Student: A single phenylalanine is the only aromatic residue at this site, among mostly helical leucines, alanines and small polar residues. The target is a phospholipid transport system transporter-binding protein from Thalassotalea.

Its sequence is: MTVKITMNDDGIALAGELTQATITQALEKQSVRFFEQKNVTIDLAGIVKVDTAGLAWLLTLVELASSQSSKVCFTHLSTELQNLVKLSAVDSFLPSH

The starting minibinder, of 94 residues, is: MSEAEKRFEPALKVLKIAFEESLRSGALFATALIKLYARHAKSVEELERIGEMMMEFLERFIKENPEQKKELEEIYEELKKLVEEVIEEYKAKQ

Modelled complex:
Amino acid sequence: MTVKITMNDDGIALAGELTQATITQALEKQSVRFFEQKNVTIDLAGIVKVDTAGLAWLLTLVELASSQSSKVCFTHLSTELQNLVKLSAVDSFLPSH
Amino acid sequence: MSEAEKRFEPALKVLKIAFEESLRSGALFATALIKLYARHAKSVEELERIGEMMMEFLERFIKENPEQKKELEEIYEELKKLVEEVIEEYKAKQ
Repeated sequence: MTVKITMNDDGIALAGELTQATITQALEKQSVRFFEQKNVTIDLAGIVKVDTAGLAWLLTLVELASSQSSKVCFTHLSTELQNLVKLSAVDSFLPSH
Repeated sequence: MSEAEKRFEPALKVLKIAFEESLRSGALFATALIKLYARHAKSVEELERIGEMMMEFLERFIKENPEQKKELEEIYEELKKLVEEVIEEYKAKQ
């Protein structure tokens, strides 16, 4: 099982699961290309499952964007992800709408 | 207790869940937390306190999980090094 990435001029869409099993070195390497633009939107509508590794990876994307002088915003957060963010008290670190 | 400490306590509860899922999940989540708090810390004292809380959590978790001691000690040393690095980088920016 893998994360499907769709990149275009309007942003990035992710589909599948964001879990310990799908957050691989290959995915982390692919994410380096996410922040070539100054403002990047990552659409999570296609994400159907998330665990703590998935949240950790999303937080690392925020760090990566900042290190490349880019801004990231996530859209269509599932209820499961919203709950995990709230439980972790990291909502101020994860830009979304 | 500072606002950062108040936020960090719930994060540590989820970090425990992450380590129980897998050591890799725990290491990834801990790393992400340290880097984010370093970027958003309002003072070196706040960041030092966050680092202390992380290391105290790891010490307790290792005691609770002796069967994984070797791997957890490796993660502990990696995270200790990261905490030291982010504090030194923070001080250099002041």

Tutor: Every structure and outcome here is computed, and none has been confirmed by experiment. Each step edits the binder and is compared with the reference, the best design so far.

Student: Should Ser22Asp + Ile50Leu be considered a downgrade from the starting design?

Tutor: No, it is predicted to be essentially a lateral move. In the binder's loop between helices 1 and 2, Ser22 grazes target Gln20, while aspartate rests against it. Position 50, in helix 3, has no lasting target contact either way. Neither edit is kept.

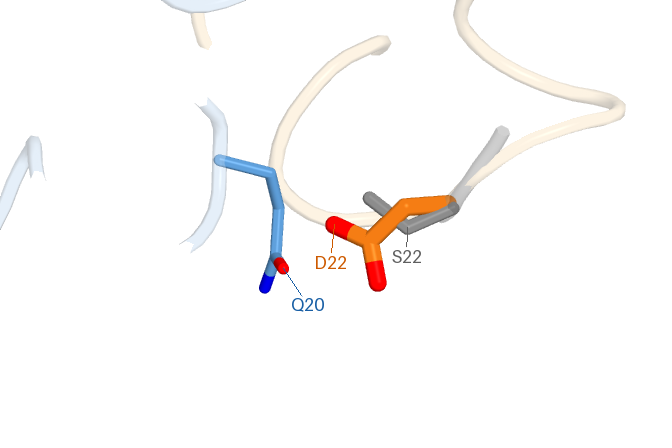
Ser22Asp beside target Gln20, with the old side chain gray, the new one orange and target residues blue. In every panel, a dashed line is a polar contact in that particular model; the discussion ignores those that don't recur across predictions.

Student: After Pro10Tyr + Leu36Met, does the binder bind more or less avidly?

Tutor: More avidly, the prediction suggests. In helix 1, tyrosine lies against target Ala89, as proline did. In helix 2, methionine keeps leucine's contacts with target Leu59, Glu63 and Phe93 and adds Val62. A flexible chain may fit this largely nonpolar patch better, and removing proline may steady helix 1, but their contributions cannot be separated. Both edits enter the reference.

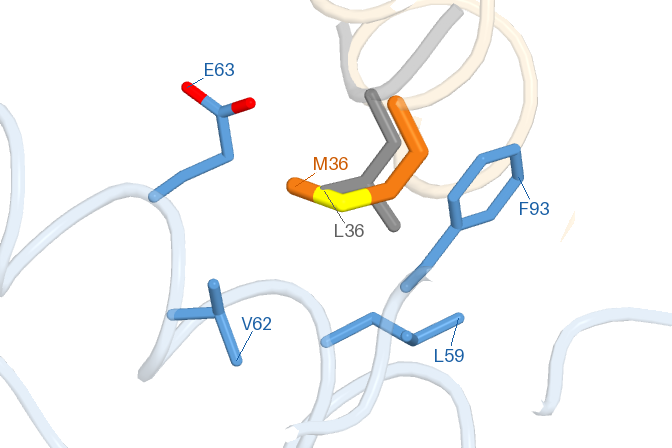
Leu36Met with target Leu59, Val62, Glu63 and Phe93.

Student: Does Tyr37Ile + Arg39Lys improve recognition of the target?

Tutor: No, predicted recognition worsens. Both sit in helix 2. Tyr37 leans on target Phe93, which isoleucine hardly reaches. Lysine keeps Arg39's hydrogen bond to target Ser66 but loses the salt bridge to Glu63. Either loss could matter, and the reference stands.

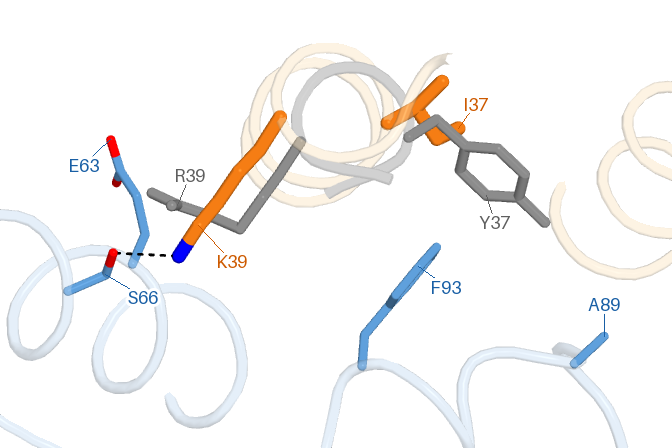
Tyr37Ile and Arg39Lys with target Glu63, Ser66 and Phe93.

Student: Is Ser22Asp alone a downgrade?

Tutor: No, it is computed to be about level, and is not kept. The loop aspartate again sits closer against target Gln20 than serine does, while binder Glu21 loses its hydrogen bond to target Thr52.

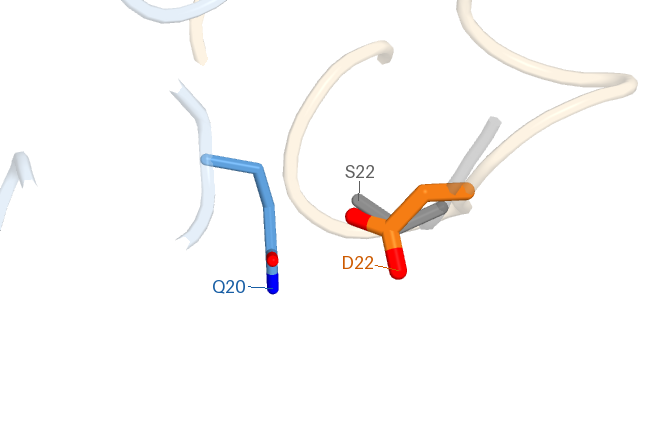
Ser22Asp next to target Gln20.

Student: With Phe29Tyr + Leu33Asn, is binding more or less avid?

Tutor: Less avid, by prediction, so both helix 2 edits are dropped. Phe29 covers target Leu55 and Ala56, whereas tyrosine holds only Ala56. Leu33 brushes target Val90, and asparagine brushes Val90 and Leu59. Both edits bring polar groups to a nonpolar surface, a plausible cost.

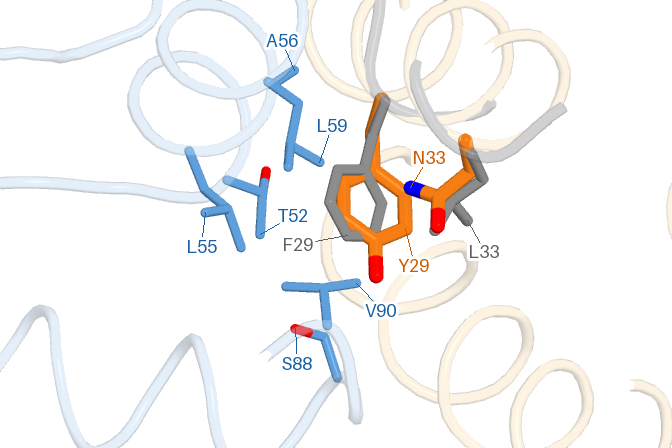
Phe29Tyr and Leu33Asn with target Leu55, Ala56, Leu59 and Val90.

Student: Does Lys35Leu confer better recognition?

Tutor: Yes, modelled recognition improves, and this becomes the reference. Lys35, in helix 2, lies against target Glu63 without a salt bridge, and leucine only skims that residue, so the contacts do not explain the gain. Leucine may support the binder's own helix, but that is an inference.

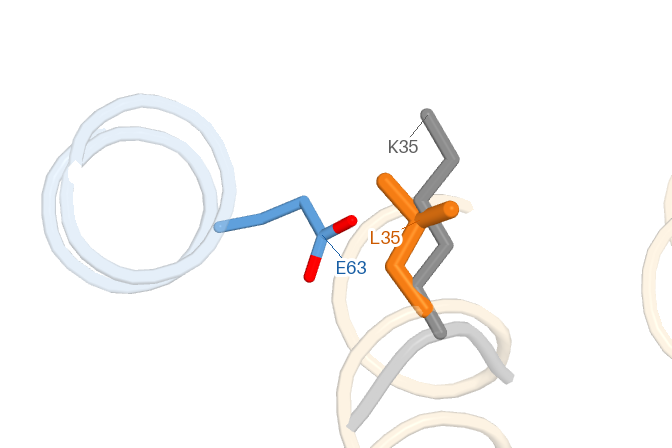
Lys35Leu beside target Glu63.

Student: Would Glu21Asn + Met36Leu count as a downgrade?

Tutor: Yes, a predicted downgrade, and it is set aside. Glu21, late in helix 1, hydrogen bonds to target Thr52 despite the like charge of nearby Asp51. Asparagine removes that repulsion but also the bond, merely grazing Gln20 and Thr52. Leucine at 36 keeps target Leu59 and Phe93 but gives up Val62 and Glu63. Either edit could be responsible.

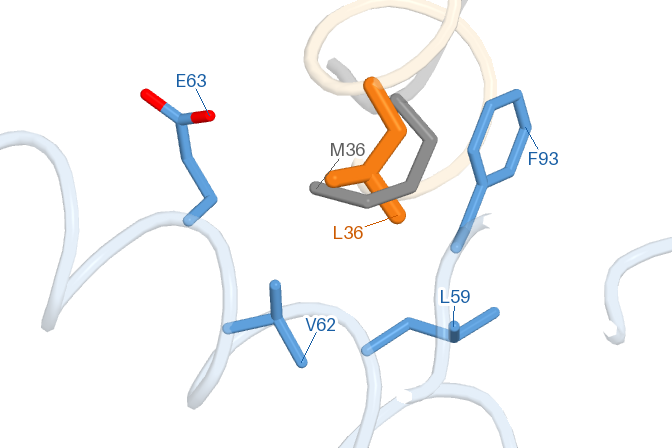
Met36Leu with target Leu59, Val62, Glu63 and Phe93.

Student: After Glu21Asn + Ser22Asp, does the binder hold on more or less avidly?

Tutor: Far less avidly, as modelled, and the pair is discarded. Asn21 has no lasting target contact, so the bond to Thr52 is gone, while Asp22 rests on target Gln20. Binder Tyr10 also leaves target Ala89, suggesting a disturbance well beyond the loop.

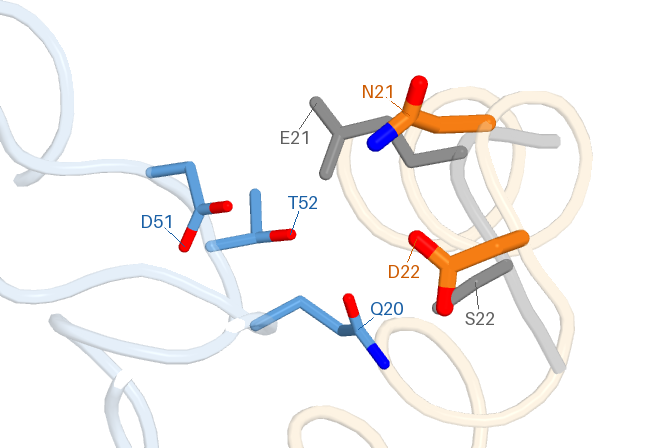
Glu21Asn and Ser22Asp with target Gln20, Asp51 and Thr52.

Student: Does Ser25Arg improve recognition?

Tutor: No, predicted recognition worsens sharply, so serine stays. Ser25, early in helix 2, lightly touches target Gln20, Thr52 and Ala53. Arginine gains a hydrogen bond to Gln20 and a salt bridge to Asp51, but binder Glu21 loses target Thr52 and binder Tyr10 loses target Ala89. The long side chain probably disturbs the fit more than its new bonds repay.

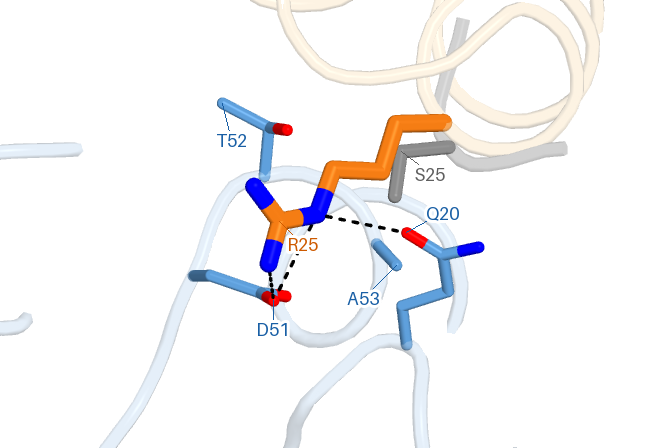
Ser25Arg among target Gln20, Asp51, Thr52 and Ala53.

Student: On the present reference, is Ser22Asp a downgrade?

Tutor: Yes, a large predicted downgrade, and it is not adopted. Aspartate again settles against target Gln20, and binder Glu21 loses its bond to target Thr52. That also happened when this edit was neutral, before Lys35Leu, so the contacts do not explain the drop. It does mean Glu21Asn cannot be singled out in their earlier pairing.

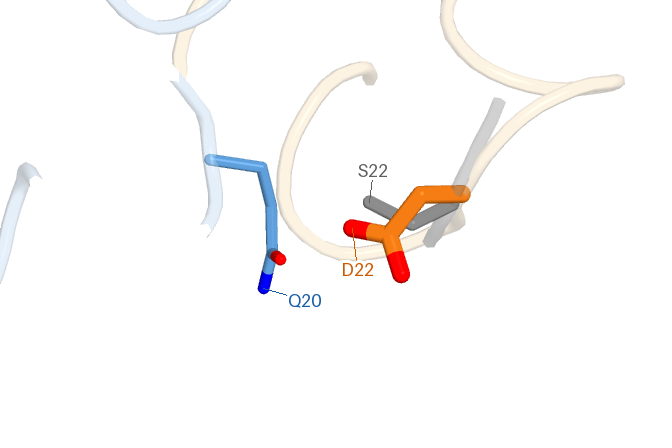
Ser22Asp against target Gln20.

Student: Does Ala11Arg + Leu33Trp make binding more or less avid?

Tutor: Much less avid, it is predicted, and the reference is unchanged. Ala11, in helix 1, skims target Ser88, and Leu33 skims Val90. The variant docks differently, with arginine forming a salt bridge to target Glu63 and tryptophan lying on Ala56 and Leu59. The original arrangement may lack room for this much bulk.

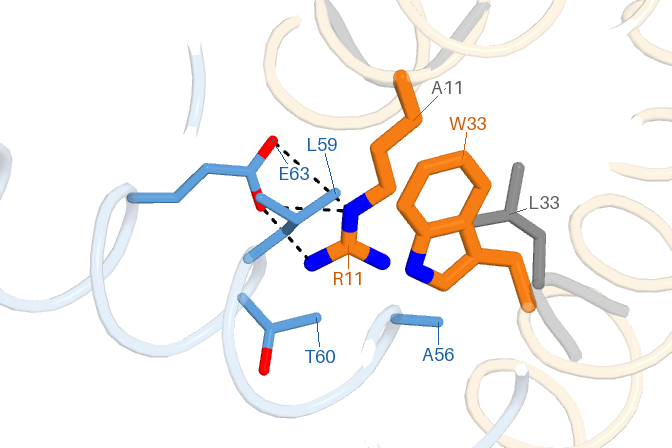
Ala11Arg and Leu33Trp with target Ala56, Leu59 and Glu63, the old binder laid onto the new pose.

Student: Is the target recognized better with Tyr10Ile + Ala11Phe?

Tutor: No, predicted recognition is far worse, and neither edit survives. In the reference, these helix 1 neighbors meet target Ala89 and, faintly, Ser88. The variant cannot be placed reliably, so its contacts are unknown. Losing one ring or crowding in another could each be the cause.

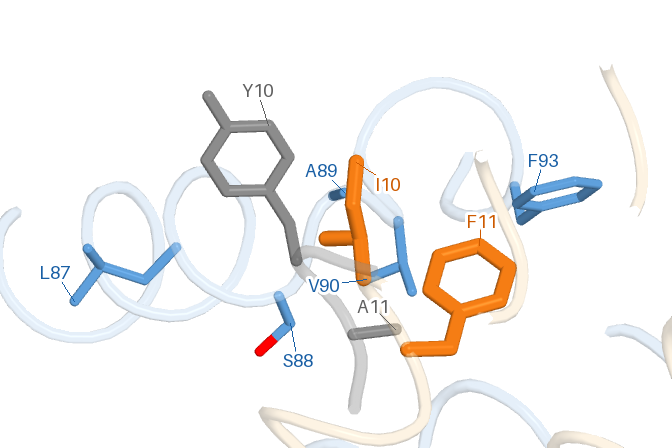
Tyr10Ile and Ala11Phe near target Leu87, Ser88, Ala89 and Val90.

Student: Should Tyr10Leu + Ala11Leu be considered a downgrade?

Tutor: Yes, a steep computed downgrade, also left behind. Again no dependable binding arrangement emerges. Leucine generally suits helices, so the trouble more likely lies in how these side chains fit by target Ser88 and Ala89.

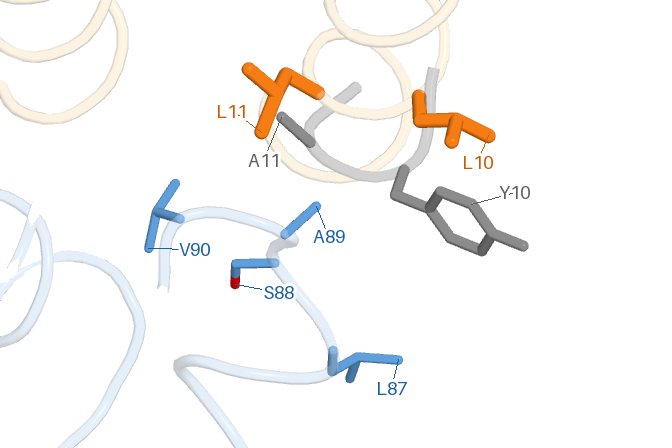
Tyr10Leu and Ala11Leu near target Leu87, Ser88, Ala89 and Val90.

Student: After Ala11Phe + Leu35Met, is the binder more or less avid?

Tutor: Far less avid in the prediction, so the reference holds. Phe11 reaches target Ala89 and Val90, and Met35 meets Glu63 more fully than leucine does. However, binder Arg7, Val14 and Phe29 lose target Ala89, Leu87 and Leu55, respectively. Every enlargement of Ala11 has fared badly, suggesting tight space, though each came with a second edit.

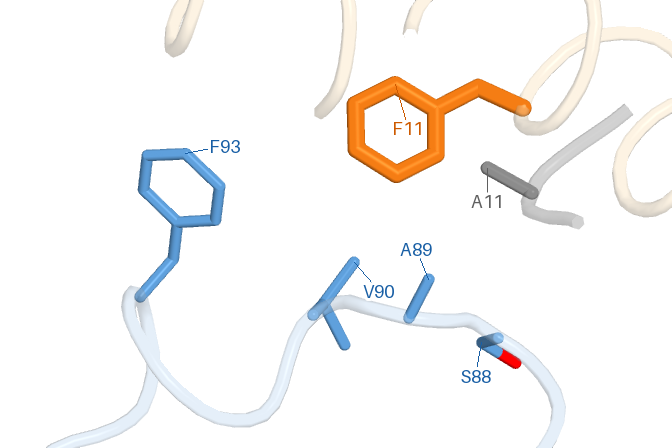
Ala11Phe with target Ser88, Ala89, Val90 and Phe93.

Student: Does Glu21Ala + Ala32His bring improved recognition?

Tutor: No, modelled recognition falls steeply, and both are dropped. There is no trustworthy placement to inspect. Alanine cannot make Glu21's side-chain bond to target Thr52. Ala32, in helix 2, nestles against target Ala56 and Leu59, where histidine may be too large.

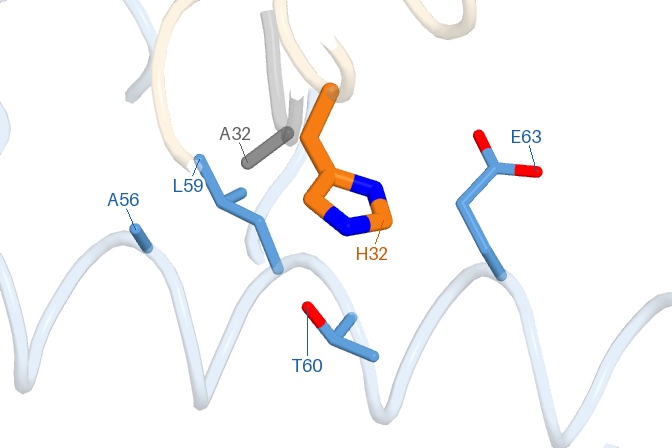
Ala32His near target Ala56, Leu59, Thr60 and Glu63.

Student: Is Lys93Ala a downgrade?

Tutor: No, it is essentially a lateral move by prediction, and lysine stays. This is the binder's position 93, at the end of helix 4, where neither side chain keeps contact with the target.

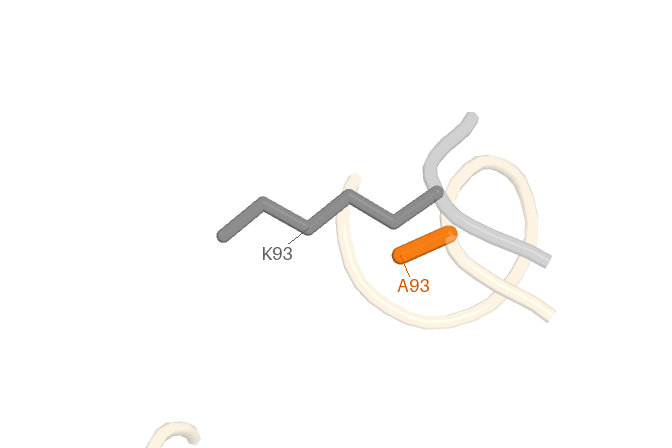
Lys93Ala, with no target residue close enough to be drawn.

Student: With Glu21His + Ala32Thr, does the binder bind more or less avidly?

Tutor: Far less avidly, the prediction indicates, so neither is kept. Histidine rests on target Gln20 in place of bonding to Thr52, and threonine touches Leu59 but not Ala56. Binder Arg7 gains bonds to target Ala89, Asp91 and Ser92, while binder Tyr10, Ala18 and Arg24 lose target Ala89, Thr52 and Gln20, respectively. The binder seems to shift, though either edit might drive that.

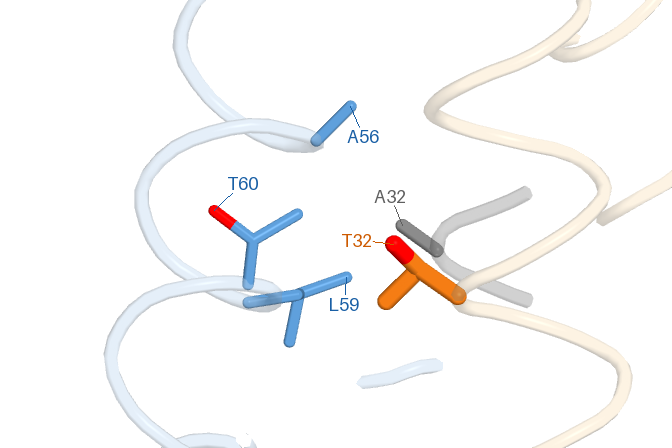
Ala32Thr with target Ala56, Leu59 and Thr60.

Student: Does Ala18Phe + Phe29Val confer improved recognition?

Tutor: No, predicted recognition is much worse, with no reliable docking. Ala18, in helix 1, lies against target Thr52, where a ring may clash, and valine may be too short to cover target Leu55 and Ala56 as Phe29 does. The reference stands.

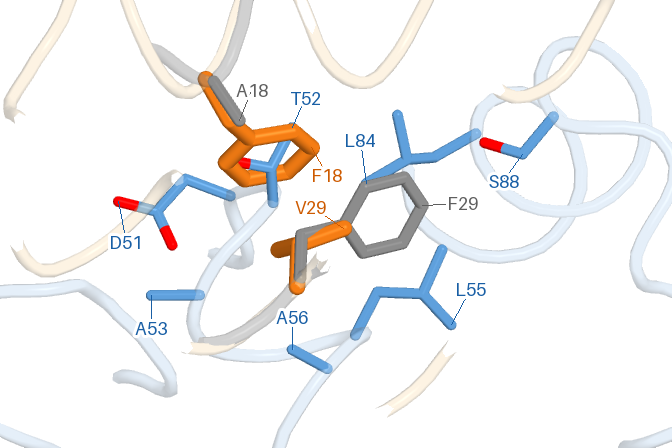
Ala18Phe and Phe29Val near target Thr52, Leu55 and Ala56, the variant laid onto the earlier design's pose.

Student: Which design comes out best overall?

Tutor: The one carrying Pro10Tyr + Leu36Met + Lys35Leu. It is predicted to bind far better than the start, with a confidently modelled interface.

Its sequence is: MSEAEKRFEYALKVLKIAFEESLRSGALFATALILMYARHAKSVEELERIGEMMMEFLERFIKENPEQKKELEEIYEELKKLVEEVIEEYKAKQ

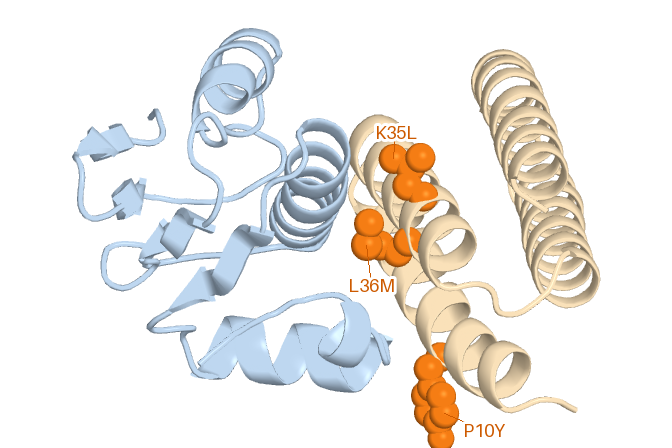
The final complex, with the target pale blue, the binder pale orange and the side chains that differ from the start as orange spheres.

Student: What does this target want from a binder?

Tutor: The predictions favor close, largely nonpolar contact from two helices. On binder helix 2, Phe29 covers target Leu55 and Ala56, small Ala32 fits against Ala56 and Leu59, and flexible Met36 spans Leu59, Val62, Glu63 and Phe93. The rings of binder Tyr37 and His40 also meet Phe93. Leucine is preferred to lysine at 35, despite making little contact.

On helix 1, binder Arg7 and Tyr10 rest on target Ala89, Val14 on Leu87 and Ser88, and small Ala18 on Thr52. The polar links are binder Glu21 to target Thr52, and binder Arg24 to the backbone of target Gln20 and Ile23.

The predictions disfavor arginine at 25 and, on the final design, aspartate at 22. Less certainly, since the edits came in pairs, they argue against enlarging 11, 18 or 32, adding polarity at 29 or 33, and replacing Tyr10, Glu21, Phe29 or Tyr37. A new salt bridge appears to be a poor trade when it unsettles the existing fit.